The target is a ribosomal protein L7Ae/L30e/S12e/Gadd45 domain-containing protein from Candidatus Fimimonas, possibly one domain of a longer chain.

Target sequence: MKSKIESYIGFAIKKGSVVFGCDSIERYKKKIFVLLETQSLSPNSRKVMEKCSVKFDCKLFEIEDFDFLKNKNCKALAICDKSLADAIVKVKEAEDKNGEHIN

The binder is a nanobody, numbered sequentially along the chain shown.

Starting binder sequence: QVQLQESGGGLVQAGGSLRLSCTASGRSFKNLAMGWFRQAPGKDREFVAAIGRSPDVTDNAGSVKGRFTISRDNAKNTVYLQMNSLKPEDTAVYYCAAEGYGLLRRVDWFEYWGQGTQVTVSS

Folding the sequences together gives this model.
């Protein structure tokens, strides 16, 4: 069973609209609409992600270590599709206000 | 939820300095990106400076670059704005803001706000 966040990330992956990993995100040359990181991201990589939020002028959210991210050993990703990024932002902001997970 | 309280505002002559403080309570301060915004009479609230969860990740508005320095002390749950070389155009109510959405310059990207502290710079 997948959460809404996991599903939206999955759709972005299928569209080829995700950049995986801090190094690739830093070097990305097009627009990024939201940045996502897991709690297990190292302190140095968390700093990189904060700098990227300034560089790309986009929000940064913490997400769960979903199984597919663990399998890829991925702790940071960027969403390059505006519609899917907006959907993710809406869910994350609703979760923060209500203190609930939205599947 | 987060509660924010600013202090350190006042009247200062042009060329002078002030240090603003903002103390946060409620949620864990170290997980919050923090910012300072200001609003002059009859104008929109504008970005001044922001600091990330990582204290050495900062951003400043161009109009205050080189004059203002944002910093934080996670042990004291406090963010600071050191304001040097103040100009009359820096006169405004200064607001502390908090949210954990990265290092952002946009008013609508911050969830929590203090009540503001007045800074008045006389010529």
């Amino acid at each position: 069973m997948k959460s809404k966040i996991e599903s939206y990330i999955g759709f972005a992956i299928k569209k080829g609209s995700v950049v995986f990993g801090c190094d690739s995100i830093e070097r990305y040359k097009k627009k990024i609409f939201v940045l996502l990181e897991t709690q297990s991201l190292s302190p140095n990589s968390r700093k990189v992600m904060e700098k990227c939020s300034v560089k790309f002028d986009c929000k940064l959210f913490e997400i769960e270590d979903f199984d597919f991210l663990k399998n890829k050993n991925c702790k940071a990703l960027a969403i390059c599709d505006k519609s899917l990024a907006d959907a993710i932002v809406k869910v994350k902001e609703a979760e923060d206000k209500n203190g609930e997970h939205i599947n | 939820q987060v509660q924010l309280q600013e202090s350190g505002g006042g009247l200062v002559q042009a060329g002078g300095s002030l240090r603003l403080s903002c103390t946060a309570s409620g949620r864990s301060f170290k997980n919050l990106a923090m910012g300072w915004f200001r609003q002059a009479p009859g104008k929109d609230r504008e970005f001044v400076a922001a600091i990330g969860r990582s204290p050495d990740v900062t951003d400043n508005a161009g109009s205050v670059k080189g004059r203002f320095t944002i910093s934080r002390d996670n042990a004291k749950n406090t963010v600071y704005l050191q304001m040097n070389s103040l100009k009359p155009e820096d006169t405004a109510v200064y607001y502390c803001a908090a949210e954990g959405y990265g290092l952002l310059r946009r008013v609508d990207w911050f969830e929590y706000w203090g009540q503001g502290t007045q800074v008045t710079v006389s010529s």

Every structure here, and every verdict on which design binds better, is computed by a model; nothing has been measured, and whether any of these designs really binds is unknown.

We begin with the starting binder as the working design, the one each variant is compared with. The first variant carries Y101R, in CDR3. The binder's Y101 packs on the target's K59, F61, E93 and D96, hydrogen-bonds to D96, and pairs backbone to backbone with L60. Upon Y101R, the complex with the target is predicted to form about as readily, so the working design stays as it is. R101 keeps the backbone pairing and the packing on F61 and D96, and adds salt bridges to E93 and D96. Probably the new charge attraction makes up for the lost aromatic packing.

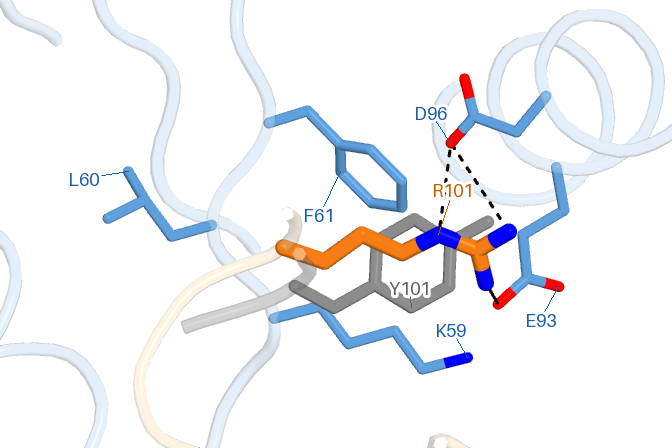
Y101R in close-up, with the old side chain in gray, the new one in orange and the target's K59, L60, F61, E93 and D96 in blue. Dashes in these pictures mark polar contacts in a single prediction; the text goes by what most predictions agree on, which may be fewer bonds.

The next variant joins V57H + Y101K. V57, in CDR2, packs on the target's K47, E50 and K51; Y101 makes the contacts just described. If we introduce V57H + Y101K, what we will see is looser predicted binding than in the working design, and neither mutation is kept. The model gives no reliable placement for either new side chain, so there are no new contacts to read. One possible reason is that polar histidine is a poorer partner than valine for the greasy stretches of the lysine side chains, but the two mutations can't be separated.

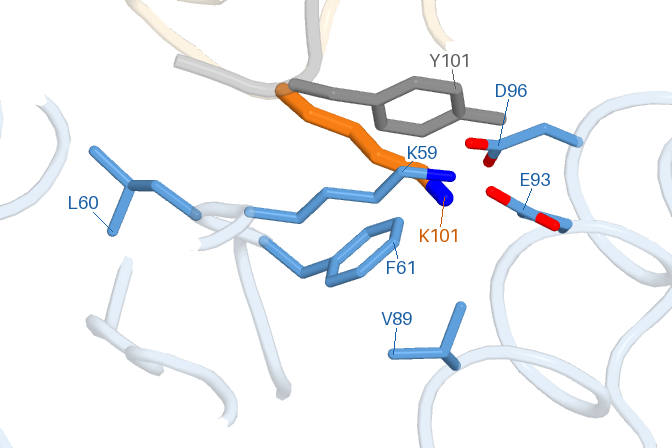
Y101K laid onto the earlier design's pose, near the target's K59, L60, F61, V89, E93 and D96.

Now take S54R, in CDR2. The binder's S54 packs on the target's K47 and hydrogen-bonds to E50, both through its backbone and through a further bond. Here is the binder carrying S54R, which is predicted to underperform the working design; S54 stays. The position of R54 isn't modelled with confidence. Still, an arginine here arrives close to K47 and R46, both positively charged, and like charges repel. That is a likely reason for the result, even with acidic E50 nearby.

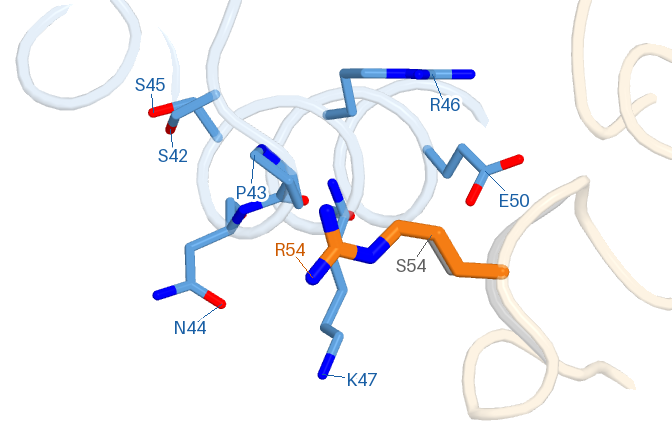
S54R laid onto the earlier design's pose, with the target's S42, P43, N44, S45, R46, K47 and E50.

The following variant joins Y101M + L103V, both in CDR3. Y101 has the contacts given above, while L103 packs on the target's V54 and makes a backbone hydrogen bond to S53. Upon Y101M + L103V, the complex with the target is predicted to form far more readily, and both mutations are carried forward. M101 lets go of K59, E93 and D96 and packs instead on E37, L60, F61 and E62. V103 keeps both of L103's contacts, and the binder's D59 now packs on V54. Flexible, greasy methionine may suit F61, and the smaller valine may sit more easily against V54, but nothing here says which mutation matters more.

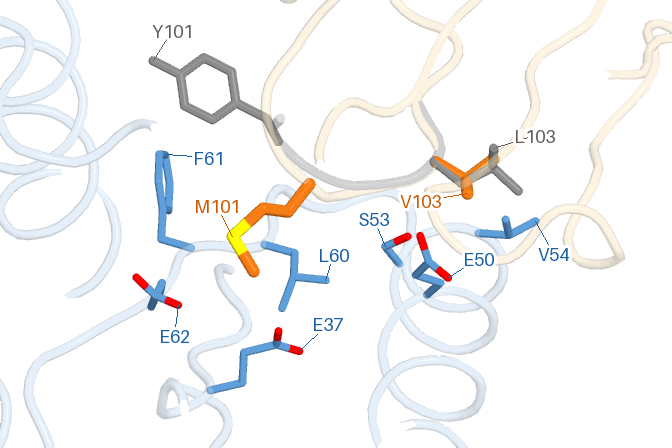
Y101M + L103V in close-up, with the target's E37, E50, S53, V54, L60, F61 and E62.

Next comes R53H + V103S. R53, in CDR2, forms salt bridges with the target's E37 and E50, packs on E50 and hydrogen-bonds to it through the backbone, though R46 sits close by with the same charge. V103 packs on V54 and holds S53 through its backbone. If we introduce R53H + V103S, what we will see is far looser predicted binding, and the working design keeps R53 and V103. Neither replacement has a trustworthy pose. Histidine is shorter than arginine and often uncharged, so it is probably a weaker partner for two acids; serine also gives up valine's greasy surface. Either change could be responsible.

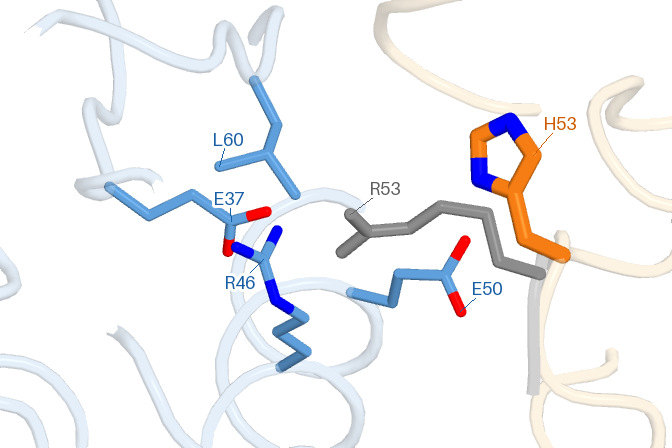
R53H in close-up, with the target's E37, R46, E50 and L60.

R27K + G102Q pairs a CDR1 mutation with one in CDR3. The binder's R27 packs on the target's N103, near the end of its chain, and G102 only grazes S53 and L60. Here is the binder carrying R27K + G102Q, which is predicted to fall far short of the working design, so neither is adopted. The model is unsure where both new side chains go. R27K preserves the positive charge, whereas G102Q puts a sizeable side chain where there was none, so crowding at 102 is a reasonable suspicion, not a demonstrated cause.

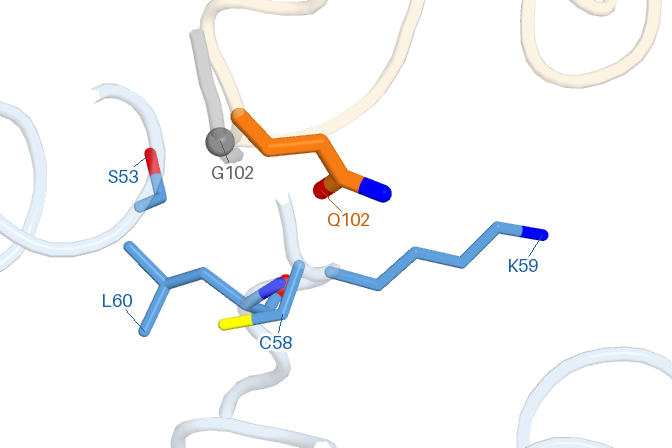
G102Q in close-up, with the target's S53, C58, K59 and L60.

N31Q + V57L also spans two loops. N31, in CDR1, has no steady contact with the target; V57 packs on K47, E50 and K51. Upon N31Q + V57L, the complex is predicted to form far less readily, and the working design is unchanged. Neither new residue settles into a dependable position. Leucine is as greasy as valine but larger, so a lack of room beside the target's helix may be the trouble. With N31Q present as well, that remains a guess.

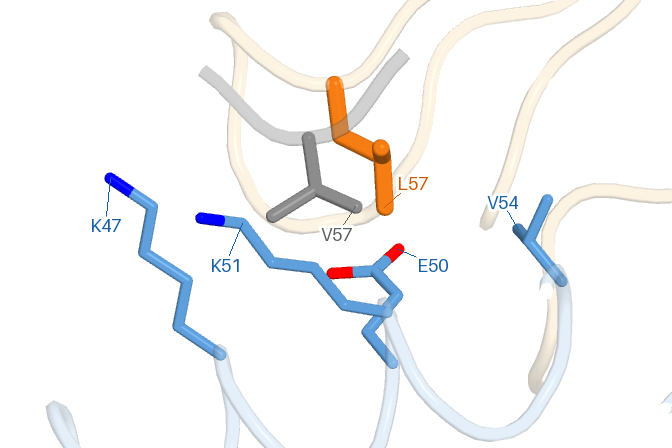
V57L in close-up, with the target's K47, E50, K51 and V54.

V103L + Y112P comes next. V103 packs on the target's V54 and bonds to S53 through its backbone, while Y112, further along CDR3, has no steady contact. If we introduce V103L + Y112P, what we will see is much looser predicted binding, and V103 and Y112 both stay. L103 repeats V103's own contacts, and P112 touches nothing. What disappears is nearby: V57 no longer packs on E50, nor D59 on V54. Proline is rigid and could disturb the loop, while leucine's extra bulk could push neighbors aside; the pair leaves both explanations open.

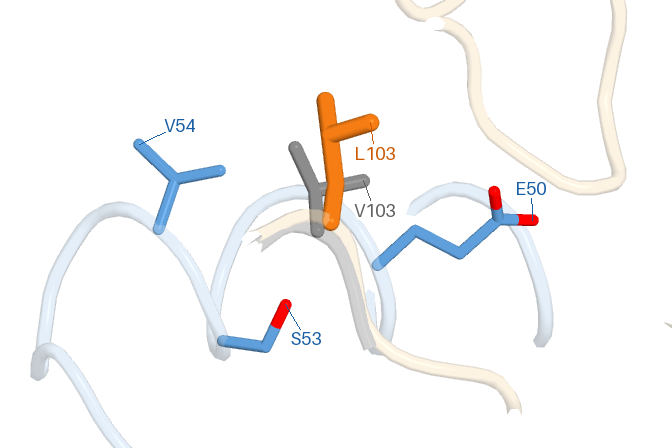
V103L in close-up, with the target's E50, S53 and V54.

Another CDR3 pair is G100P + V103I. G100 makes no steady contact with the target, and V103 still rests on V54 with its backbone bonded to S53. Here is the binder carrying G100P + V103I, which is predicted to do far worse than the working design; neither mutation is retained. No firm placement emerges for P100 or I103. Glycine is the most flexible residue and proline among the stiffest, so the loop may lose a shape it needs, but isoleucine's added size is an equally open possibility.

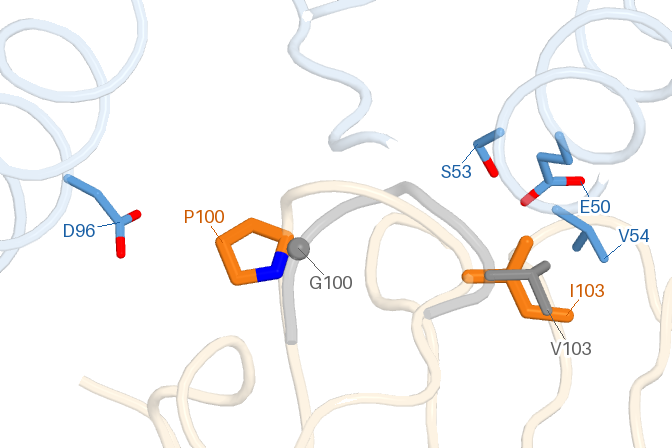
G100P + V103I in close-up, with the target's E50, S53, V54 and D96.

E99T is a single mutation at the start of CDR3. The binder's E99 has no steady contact with the target. Upon E99T, the complex with the target is predicted to form more readily, and T99 joins the working design. T99 touches nothing either, but its neighbors shift. M101 gives up its packing on E37, L60 and E62, packs on K59 while keeping F61, and gains the backbone pairing with L60; V103 adds packing on E50. Losing a negative charge may let the loop rest differently, though the contacts alone don't explain the gain.

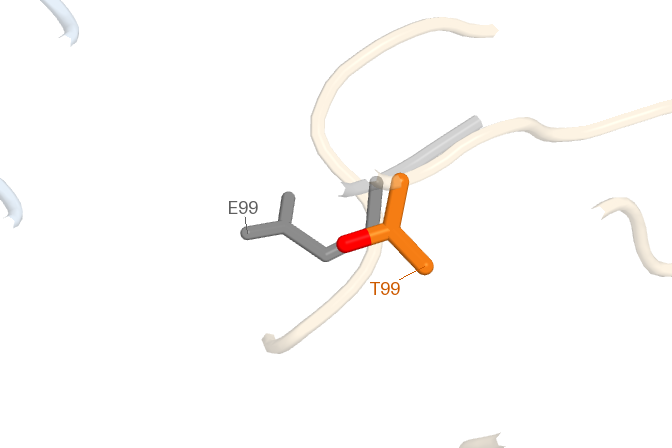
E99T in close-up, where no target residue is near enough to be drawn.

R105I, also in CDR3, is tested alone. The binder's R105 has only a marginal contact with the target's D57. If we introduce R105I, what we will see is far looser predicted binding, so R105 remains. I105 has the same marginal contact, and elsewhere R27 gains packing on the target's I102. The contact list therefore hardly accounts for so large a drop. A plausible reason is charge: isoleucine removes a positive side chain from the neighborhood of an acidic residue.

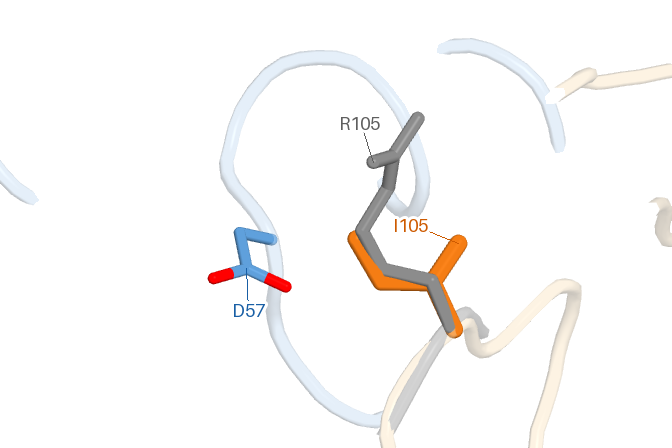
R105I in close-up, with the target's D57.

D59Y + V103I links CDR2 and CDR3. D59 packs on the target's V54; V103 packs on E50 and V54 and makes its backbone bond to S53. Here is the binder carrying D59Y + V103I, which is predicted to trail the working design by a wide margin, and it is set aside. Y59 still packs on V54, and I103 on E50 and V54, but the backbone bond to S53 is gone, as is V57's packing on E50. Two larger side chains crowding around V54 would fit this, without telling us which one does the harm.

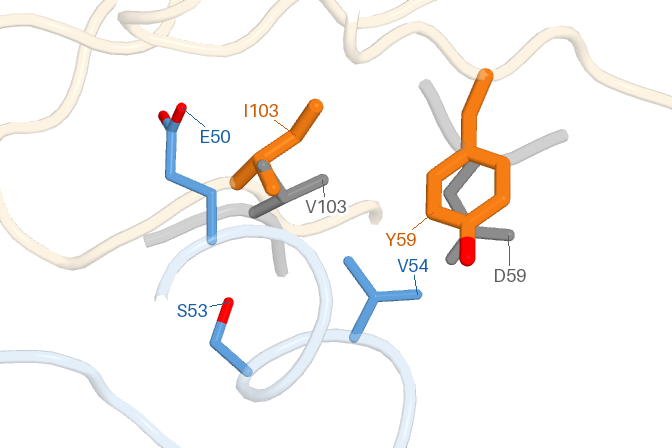
D59Y + V103I in close-up, with the target's E50, S53 and V54.

L104Q is a single CDR3 mutation. The binder's L104 lies lightly against the target's C58 and K59. Upon L104Q, the complex is predicted to form far less readily, and L104 is kept. Q104's side chain does gain a hydrogen bond to the backbone of C58. Against that, V103 loses both its packing on E50 and its backbone bond to S53, and W109 loses its packing on D57. Swapping a greasy side chain for a polar one probably costs more here than the single new bond returns.

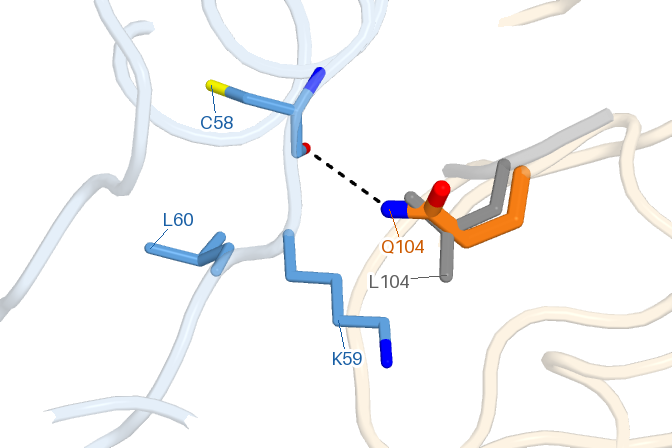
L104Q in close-up, with the target's C58, K59 and L60.

V103I now appears by itself. V103 packs on the target's E50 and V54, with its backbone bonded to S53. If we introduce V103I, what we will see is much looser predicted binding, and valine stays. I103 keeps V54 and the backbone bond but loses E50, and D59 no longer packs on V54. Isoleucine is just as greasy and only one carbon larger, so size is the likely problem: the space beside V54 seems to be tight.

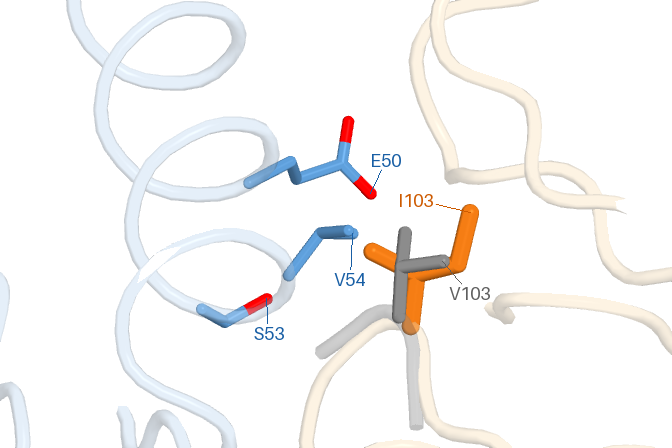
V103I in close-up, with the target's E50, S53 and V54.

G52Y + L104N puts one mutation in CDR2 and one in CDR3. G52 just meets the target's E50, and L104 rests lightly on C58 and K59. Here is the binder carrying G52Y + L104N, which is predicted to be far inferior to the working design, and neither is taken up. The model can't place Y52 or N104 reliably. Tyrosine brings a large ring to a spot occupied by glycine, and asparagine, like glutamine before it, replaces a greasy side chain with a polar one; either could contribute.

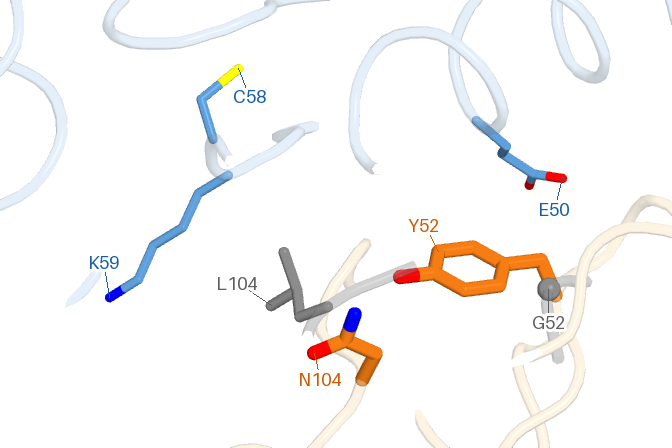
G52Y + L104N in close-up, with the target's E50, C58 and K59.

S54F + M101Y returns to two positions seen earlier. S54 packs on the target's K47 and bonds to E50 through its backbone and once more besides. M101 packs on K59 and F61 and pairs with L60 along the backbone. Upon S54F + M101Y, the complex with the target is predicted to form more readily, and both mutations enter the working design. F54 keeps the backbone bond to E50, gives up the other, and packs on P43, R46 and K47. Y101 keeps M101's contacts and adds E93 and D96, including a hydrogen bond to D96. Wider aromatic contact at both sites is a likely reason, with the credit undivided.

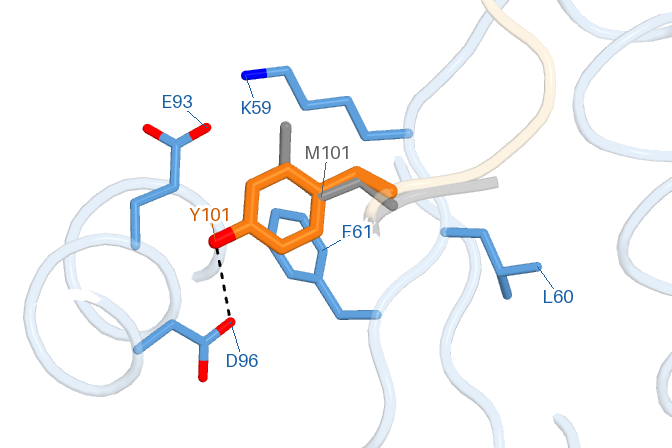
M101Y in close-up, with the target's K59, L60, F61, E93 and D96.

F54S + W109F changes CDR2 and CDR3 together. F54 packs on the target's P43, R46 and K47 with its backbone bonded to E50; W109 packs on D57, C58 and K59. If we introduce F54S + W109F, what we will see is looser predicted binding, so F54 and W109 stay. S54 reaches only K47 and E50, and F109 only K59. L104 gains packing on C58, and R106's side chain gains a hydrogen bond to the backbone of D57, apparently without making up the difference. Both replacements are smaller, so lost packing surface is the natural inference.

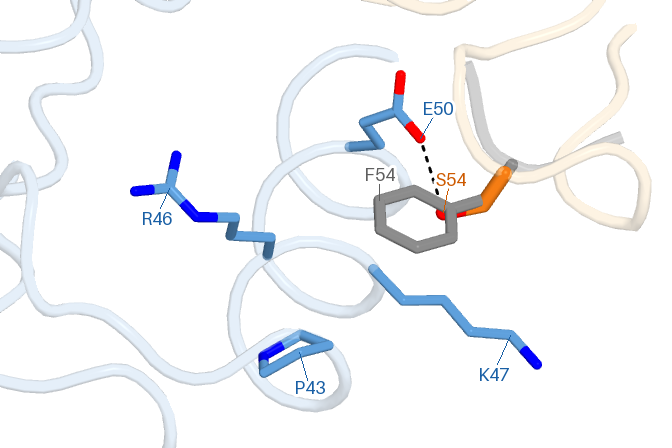
F54S in close-up, with the target's P43, R46, K47 and E50.

The working design at this point is the overall best. It differs from the starting binder by S54F, E99T and L103V, with Y101 back to its original tyrosine, and it is predicted to bind far better than the start.

Best binder sequence: QVQLQESGGGLVQAGGSLRLSCTASGRSFKNLAMGWFRQAPGKDREFVAAIGRFPDVTDNAGSVKGRFTISRDNAKNTVYLQMNSLKPEDTAVYYCAATGYGVLRRVDWFEYWGQGTQVTVSS

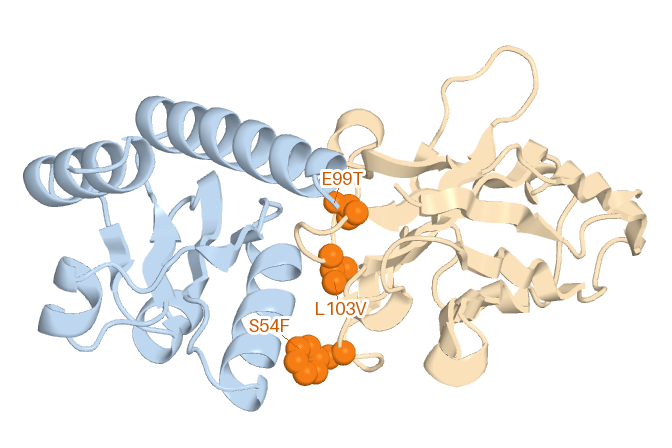
The whole final complex, with the target in pale blue, the binder in pale orange and the side chains that differ from the start as orange spheres.

What does this target want from a binder? In CDR2, the predictions favor a long, positive side chain at 53, where R53 meets the acids E37 and E50, though its replacement was tested only alongside another mutation. At 54 they favor a broad aromatic over P43, R46 and K47. Arginine there does worse than serine by itself, while phenylalanine's advantage rests on paired mutations. At 57, compact, greasy valine is the safest choice, again on paired evidence.

In CDR3, position 101 is forgiving: tyrosine, arginine and methionine all appear in competitive designs, and tyrosine serves the best one by spanning K59, F61, E93 and D96. Position 103 is strict. Valine fits beside V54, and isoleucine alone is enough to spoil the prediction. Position 104 needs a greasy side chain near C58 and K59, since glutamine alone does badly. A positive charge at 105 is favored near D57, and a large aromatic at 109 looks useful, though that was never tested alone. D56 and R106 form salt bridges with K47 and D57, but neither was varied, so their worth is assumed, not tested.

What to avoid, then, is extra bulk at 103, polar side chains at 104 and added positive charge at 54. Be wary, too, of filling the glycines at 52, 100 and 102, where each attempt accompanied a predicted loss but always with a second mutation. E99T adds a final lesson: a residue that touches nothing can still matter, so contacts are a guide to these predictions, not a full account of them.